Side chains of a minibinder against phosphoribosyl-AMP cyclohydrolase

How do you hold on to a surface where a few nonpolar side chains sit among glutamates, lysines and arginines? A binder has to cover the greasy parts, and it also has to compensate every charged or polar group from which it displaces water. That is the problem posed by our site, a helix and its neighbouring strands on phosphoribosyl-AMP cyclohydrolase from Zymomonas mobilis subsp. mobilis.

Here is the target sequence: MQNDQDYGNKLNPAWDEKGLITAVLTDAKTGLLLMVAHMNKESFELSMATKEATFWSRSRKKIWRKGEESGHVMKIQEIRIDCDQDTLWLKVIPMGPACHTGAQSCFYRLVEDGHLVTIPKDKI

And here is the starting design, a minibinder of 64 residues: GREEMIKAVEKAVKLLIKIAISLYKYMVEKGFSEGEIEEVRKTVFVKILKAIQELDKLEEKLKQ

This is the structural model for those sequences.
């Protein structure tokens, strides 16, 4: 029996017990993995309405628009959802660095043998 | 007082979010073209997002 969640055409995100879904962002031009964040229903719908990536901050308990202070917003080009609809993949055009540290991607450190090694900026 | 103003700001942000989402859903349901929706994004949604941002700044100031 086919599972409608995996094979149907209905958008039915599998919100977790806190009403959240994971959102993964990649650069639409390069494919570079930029960051991972969370959305609730309102931030997801606001993201679709505005085409600017908008998240839910667990720590601030507020909707949070990427770049609201810096102007470095994430312009959404495409949204995909995984097979069981528990993870969103946003392909974006970043209007500046994705990470608050100024890095192009938040994934700028390697995990090696129990410690971190910073990736040189020209190799990210 | 400050607590009452903070509650008013939080309510205003929620209303602005609801307005943006409702307008977008209405336009999709009525079959507006992607170009027409994009024009609304450039004008109306941008202004709604800026208003939310300014309200969030005011809320942060009121909490300190």
């Amino acid at each position: 029996m086919q599972n409608d969640q995996d094979y149907g055409n209905k958008l039915n995100p599998a919100w977790d017990e806190k009403g959240l879904i994971t959102a993964v962002l990649t650069d639409a031009k390069t494919g570079l993995l930029l960051m991972v964040a969370h959305m609730n229903k309102e931030s997801f719908e606001l993201s679709m309405a505005t085409k600017e990536a908008t998240f839910w901050s667990r720590s601030r308990k507020k909707i949070w628009r990427k770049g609201e202070e810096s102007g470095h917003v994430m312009k959404i080009q495409e949204i995909r959802i995984d097979c069981d609809q528990d993870t969103l993949w946003l392909k974006v055009i970043p209007m500046g660095p994705a990470c608050h540290t100024g890095a192009q991607s938040c994934f700028y450190r390697l995990v090696e043998d129990g410690h971190l090694v910073t990736i040189p900026k020209d190799k990210i | 007082g400050r607590e009452e103003m903070i509650k008013a700001v939080e309510k205003a942000v929620k209303l602005l979010i609801k307005i943006a989402i409702s307008l977008y859903k209405y336009m999709v349901e009525k079959g507006f073209s992607e170009g027409e929706i994009e024009e609304v994004r450039k004008t109306v949604f941008v202004k709604i997002l800026k208003a939310i941002q300014e309200l969030d700044k005011l809320e942060e100031k009121l909490k300190q």

Nothing here rests on binding measurements; every structure and every effect is a prediction.

The binder meets the target with two helices. From the first, I17, I21 and Y24 rest against target I63, E45, M48 and A49, while K25 pairs with E45. From the second, R41 hydrogen-bonds to the target backbone, F45 and L49 lie around target T50, and Q53 reaches target R65 and E68. Binder E34 and E59 add salt bridges to target K51 and K62. Each mutant is built on the best design so far and compared with it, and all substitutions are in the binder.

We begin with E34Q/L49Y, which underperforms in silico. Glutamine removes the charge that paired with target K51, and tyrosine puts a large ring where leucine fitted against target L46, T50 and R65. The mutant cannot be placed reliably on the target, and either change could be responsible. We keep the starting design.

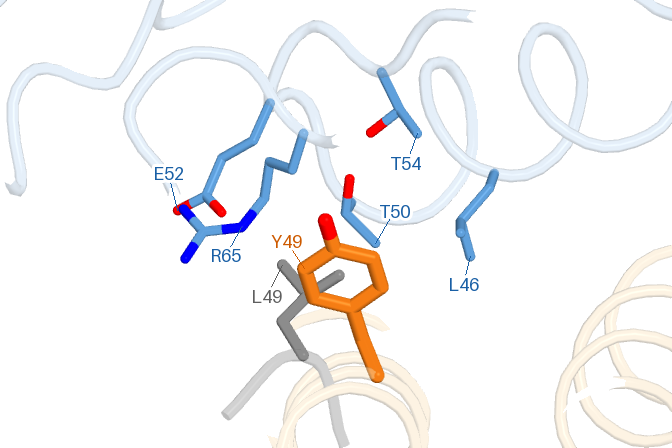
Binder L49Y is shown with target L46, T50, E52, T54 and R65, with the old side chain gray, the new one orange and target residues blue, as in the other close-ups. These views use one predicted model apiece and draw its polar contacts as dashes; the text counts only contacts that most of the models share.

K50D is a better predicted binder. Neither the lysine nor the aspartate touches the target consistently in these models, so direct contacts do not explain the gain. Elsewhere, binder I21 picks up target L46 and binder L49 picks up target E52, which suggests that the charge reversal subtly reseats the binder. We carry D50 forward.

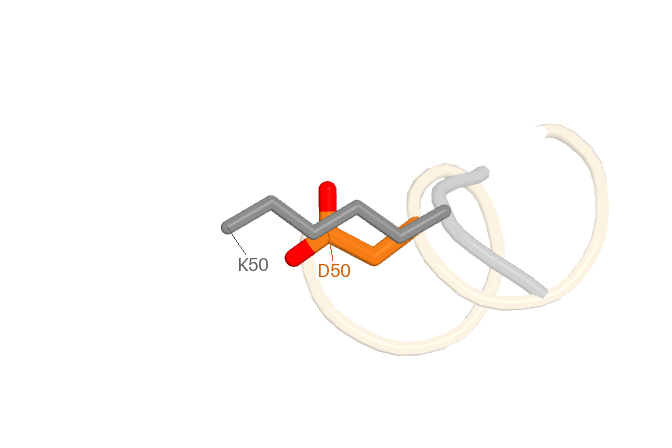
Binder K50D is shown, with no target residue near enough to draw.

With F45W, the modelled interface deteriorates. Both rings lie against target A49 and T50, so the contacts offer no clear reason. Perhaps the larger indole is awkward to seat on these small side chains, where it finds no additional partner. Phenylalanine stays.

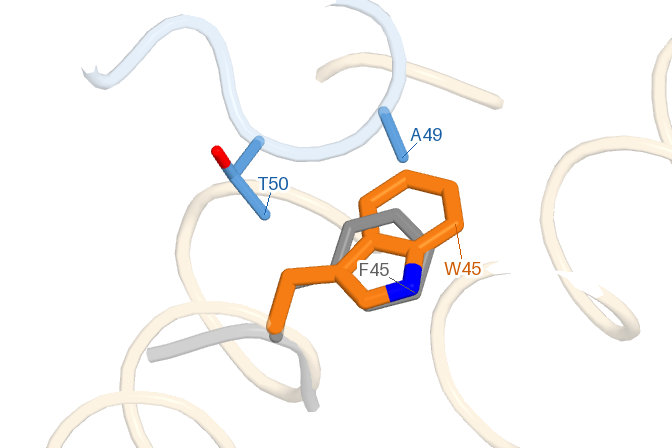
Binder F45W is shown beside target A49 and T50.

K25N/L49V is a poorer predicted binder, and it adopts a different pose. Binder position 25 gives up its salt bridge to target E45, and the asparagine instead meets target K62 and I63, hydrogen-bonding to the I63 backbone. Where leucine lay against target T50, E52 and R65, the shorter valine only grazes L46 and A49. We cannot tell which substitution moves the binder, and we keep neither.

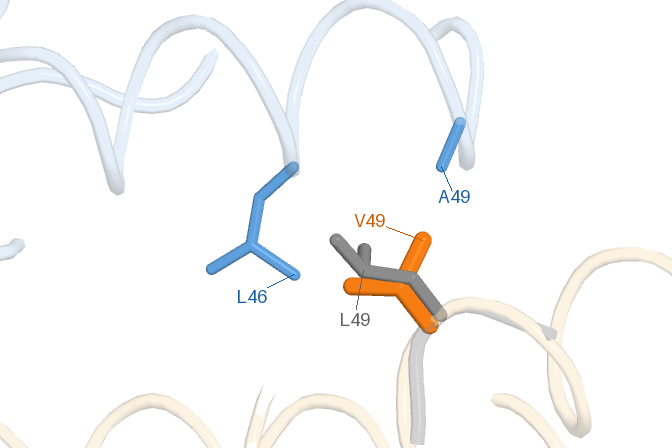
Binder L49V is shown with target L46 and A49, the earlier binder overlaid on the mutant's pose.

Y24L/R41M is expected to hurt badly. The tyrosine covered target M48 and A49, while the arginine hydrogen-bonded to the backbone of those same residues and leaned on T50 and K51. Leucine lacks the broad ring, and methionine cannot donate those bonds. No trustworthy pose emerges, possibly because two holds on the end of the target helix are altered together.

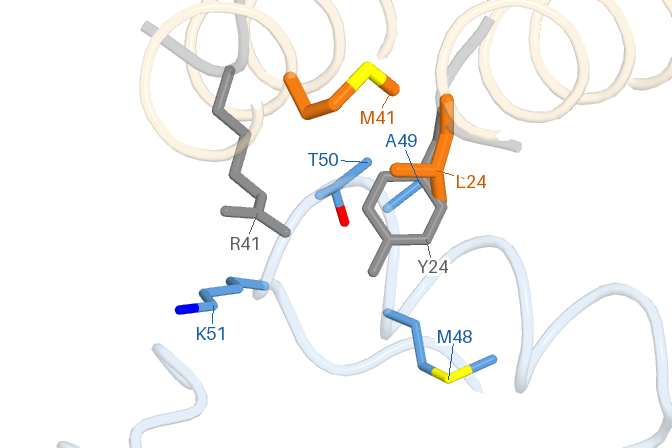
Binder Y24L and R41M are overlaid on the earlier design's pose, with target M48, A49, T50 and K51.

Next is R41S, which underperforms in silico. Serine still touches target T50 and bonds to the target backbone, but at A49 and T50, where arginine bonded to M48 and A49. Among other shifts, binder L49 trades target E52 for L46, and binder K25 approaches another positive charge, the target's K41. A short side chain may have to draw the binder out of position to make its bonds.

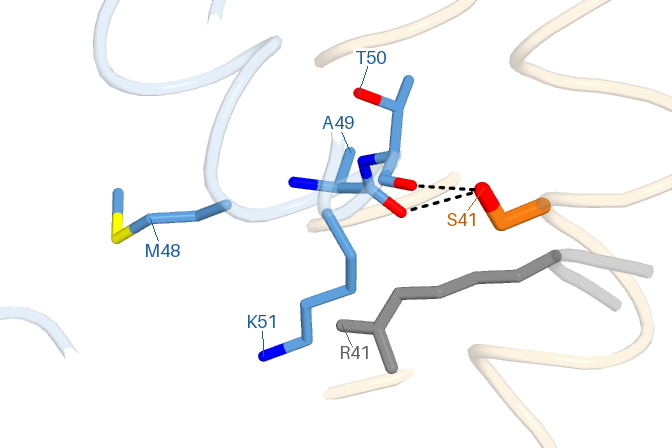
Binder R41S is shown with target M48, A49, T50 and K51.

Y24A/Q53R gives a poorer predicted binder, with no dependable pose. Alanine removes the ring that covered target M48 and A49. Arginine replaces a glutamine that hydrogen-bonded to target R65 and the E68 backbone, and would bring a positive charge near R65. Lost packing and repulsion are both plausible, and this pair cannot separate them.

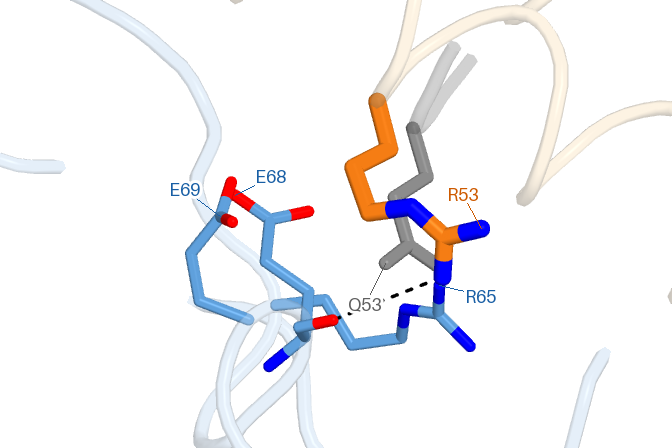
Binder Q53R is shown near target R65, E68 and E69.

R41K underperforms by a wide margin in silico. Lysine keeps the positive charge, yet the binder no longer settles convincingly on the target. Arginine's flat guanidinium group can donate hydrogen bonds to several carbonyls at once, here those of target M48 and A49. I infer that this geometry matters more than charge, especially with the positive target K51 alongside.

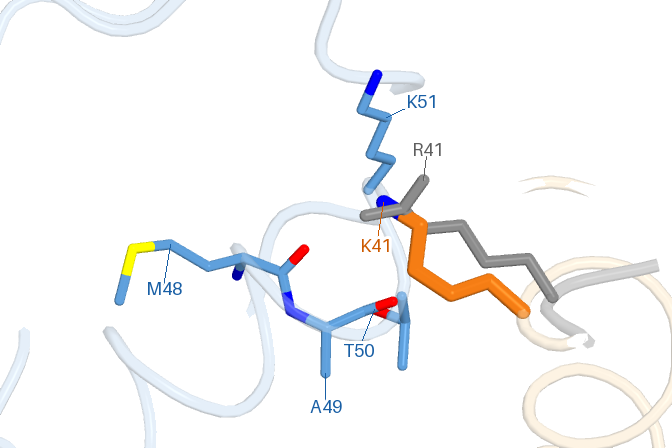
Binder R41K is overlaid on the earlier design's pose, with target M48, A49, T50 and K51.

With I17T, in the first helix, the modelled interface improves greatly. Isoleucine touched target E42, L46 and I63, and the smaller, more polar threonine keeps only the first two. The second helix adjusts too: binder V46 gains target T50 and E52, binder L49 leaves E52, and binder Q53 loses hydrogen bonds to target R65 and the E68 backbone. Less bulk may let the helices settle differently, and a hydroxyl may suit the neighbouring glutamate, although the contacts alone do not explain so large a gain. The best design so far now carries T17 and D50.

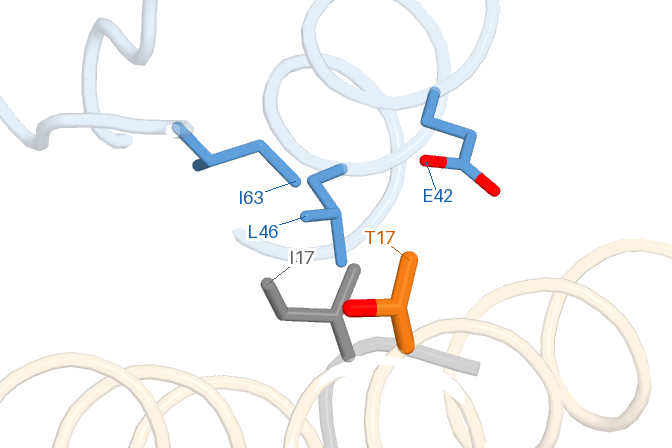
Binder I17T is shown with target E42, L46 and I63.

L49T is a much poorer predicted binder. Threonine keeps leucine's contacts with target T50 and R65 and adds hydrogen bonds to E52 and R65, while binder Q53 regains its earlier bonds. But binder T17 loses target L46, binder V46 loses target T50 and E52, and binder D56 approaches the similarly negative target E68. Notice that extra hydrogen bonds need not help. Exposed ones compete with water, and here they apparently fail to repay the lost packing.

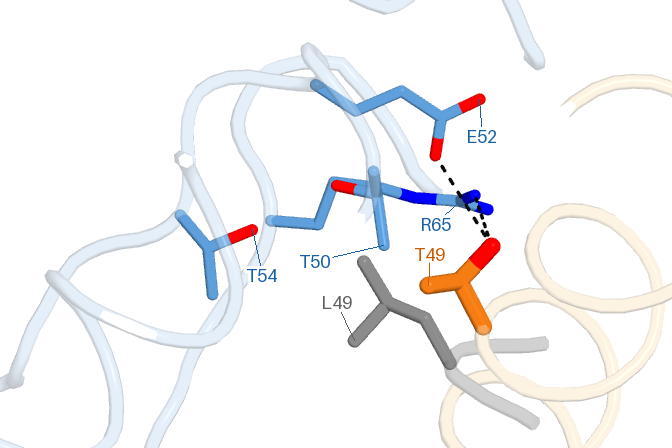
Binder L49T is shown with target T50, E52, T54 and R65.

R41S, now in the presence of T17, is expected to hurt severely. The arginine lay along target A49, T50 and K51 as well as making its backbone bonds, and with serine there is no reliable pose. The alternative arrangement that serine found earlier may be less accessible in this background.

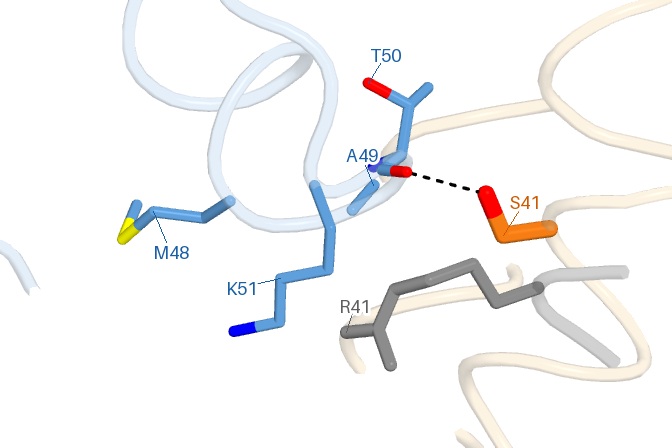
Binder R41S is drawn alongside target M48, A49, T50 and K51.

V46P underperforms in silico. Valine rested on target T50 and E52, whereas proline makes no lasting contact. The losses spread to binder T17 against target L46, binder R41 against target A49, and a salt bridge that binder D50 has by now formed with target R65. Proline lacks the backbone hydrogen needed within a helix, so it may distort the second helix as well.

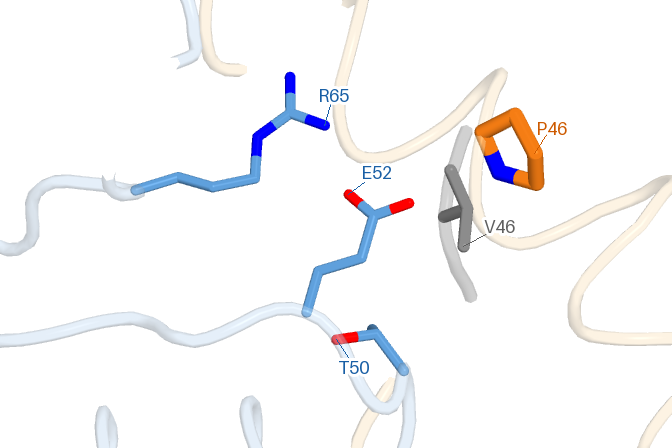
Binder V46P is shown with target T50, E52 and R65.

With Q53R alone, the modelled interface deteriorates sharply. Glutamine lay against target R65 and E68 and hydrogen-bonded to the R65 backbone. Arginine still touches E68, but loses that bond and sets its charge beside R65. Repulsion is a likely cause, and may also be why binder R41 and V46 lose some packing.

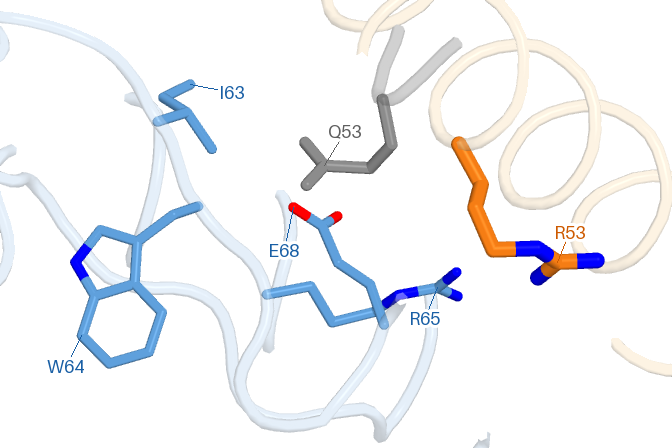
Binder Q53R is shown with target I63, W64, R65 and E68.

Q53I/D56N outperforms the best design so far in silico. Isoleucine gives up glutamine's backbone bond, but adds target W64 to its contacts with R65 and E68. The aspartate only brushed target K62 and I63, whereas asparagine rests against K62 and hydrogen-bonds to the I63 backbone. Binder E59 also gains packing against target K62, while target E68 loses both an unfavorable neighbour, binder E54, and a salt bridge, to binder K57. A nonpolar group beside tryptophan makes sense, as does an amide that can donate to a carbonyl, but neither substitution is tested alone. We carry both forward.

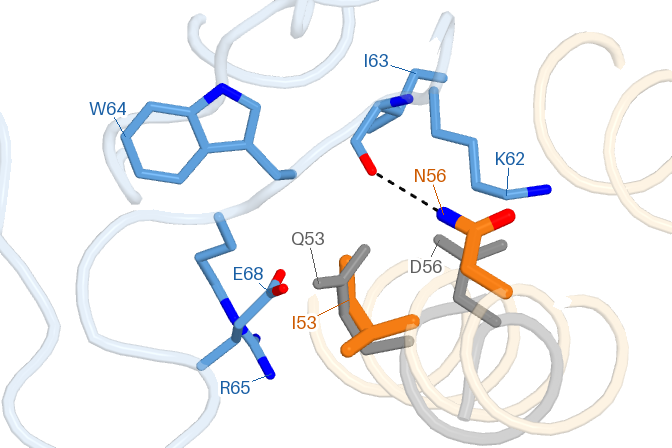
Binder Q53I and D56N are shown with target K62, I63, W64, R65 and E68.

On this new background, R41S is a far poorer predicted binder. Serine bonds to the backbone of target A49 and T50, but lacks arginine's bond to M48 and its packing along A49, T50 and K51. Backbone bonding from a short side chain appears to be insufficient.

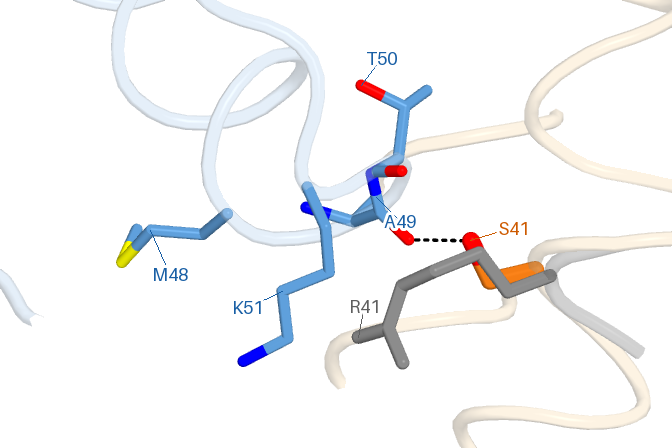
Binder R41S is seen next to target M48, A49, T50 and K51.

D50W/E59W is expected to hurt greatly. Binder D50 formed a salt bridge with target R65, and binder E59 formed one with target K62. The tryptophans lie against those same partners but cannot match their charge. Relief of the repulsion between D50 and target E52 apparently does not compensate, though we cannot divide the cost between the two positions.

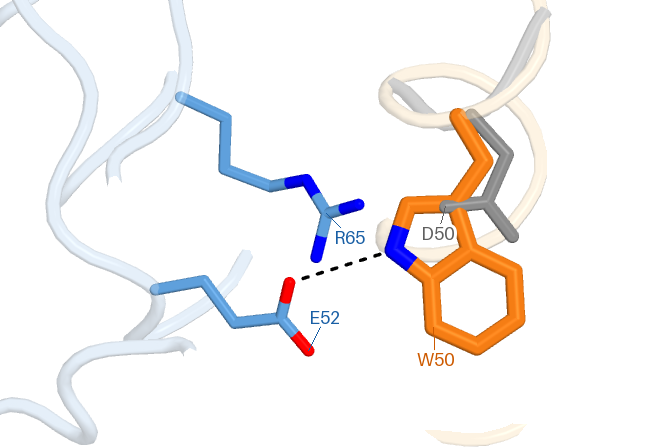
Binder D50W is shown with target E52 and R65.

R41M by itself underperforms heavily in silico. Methionine is long and flexible, yet it maintains none of arginine's contacts from target M48 to K51. Packing of binder T17 on target L46 and of binder E59 on target K62 also disappears. Without a polar tip to tether it, the side chain seems to have little reason to stay on this surface.

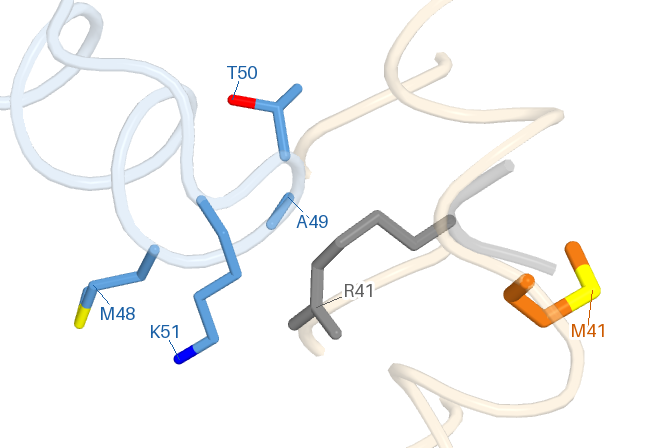
Binder R41M is shown with target M48, A49, T50 and K51.

N56W makes a much poorer predicted binder. Tryptophan still touches target K62, but the hydrogen bond to the I63 backbone is gone, and binder E59 no longer packs against K62. This suggests that the position suits a compact hydrogen-bonding group, and that a large ring may crowd its neighbour.

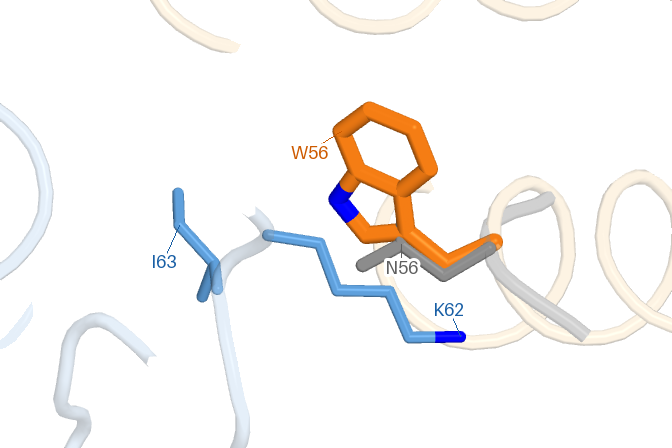
Binder N56W is shown with target K62 and I63.

The best design overall is therefore I17T/K50D/Q53I/D56N, a far better predicted binder than the start, with a confidently modelled interface. Its sequence is: GREEMIKAVEKAVKLLTKIAISLYKYMVEKGFSEGEIEEVRKTVFVKILDAIIELNKLEEKLKQ

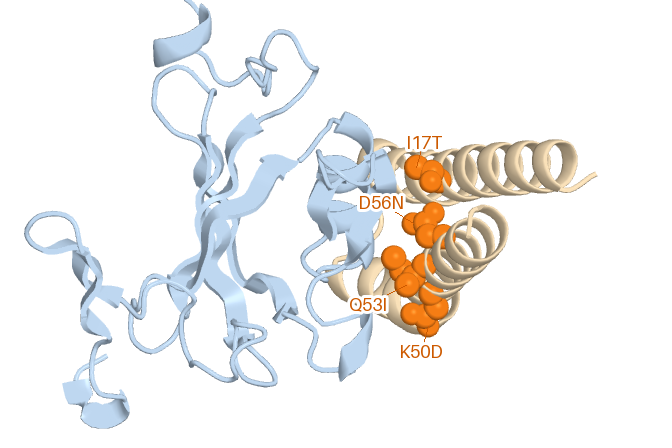
The whole final complex is shown with the target pale blue, the binder pale orange and the side chains that differ from the start as orange spheres.

So what does this target want from a binder? Most clearly, the predictions favor arginine at binder position 41, bonded to the backbone of target M48 and A49; serine, lysine and methionine all fall short. Around it they favor a moderately sized nonpolar patch, with binder F45, V46 and L49 covering the area around target T50, and threonine over isoleucine at position 17. Binder I21, Y24 and K25 complete the contact with the target helix, although their individual contributions are untested.

Along the target strand, the predictions favor the combination of a nonpolar I53 against target W64 and a small amide, N56, at the target I63 backbone. They also favor acidic residues at binder positions 50 and 59, facing target R65 and K62. They argue against a positive charge at 53, proline at 46, a short polar residue at 49, and tryptophan at 45, at 56 or in place of the two acids. On this surface, a side chain that fits its partner and preserves its neighbours' packing is expected to do more than one that simply adds bulk or hydrogen bonds.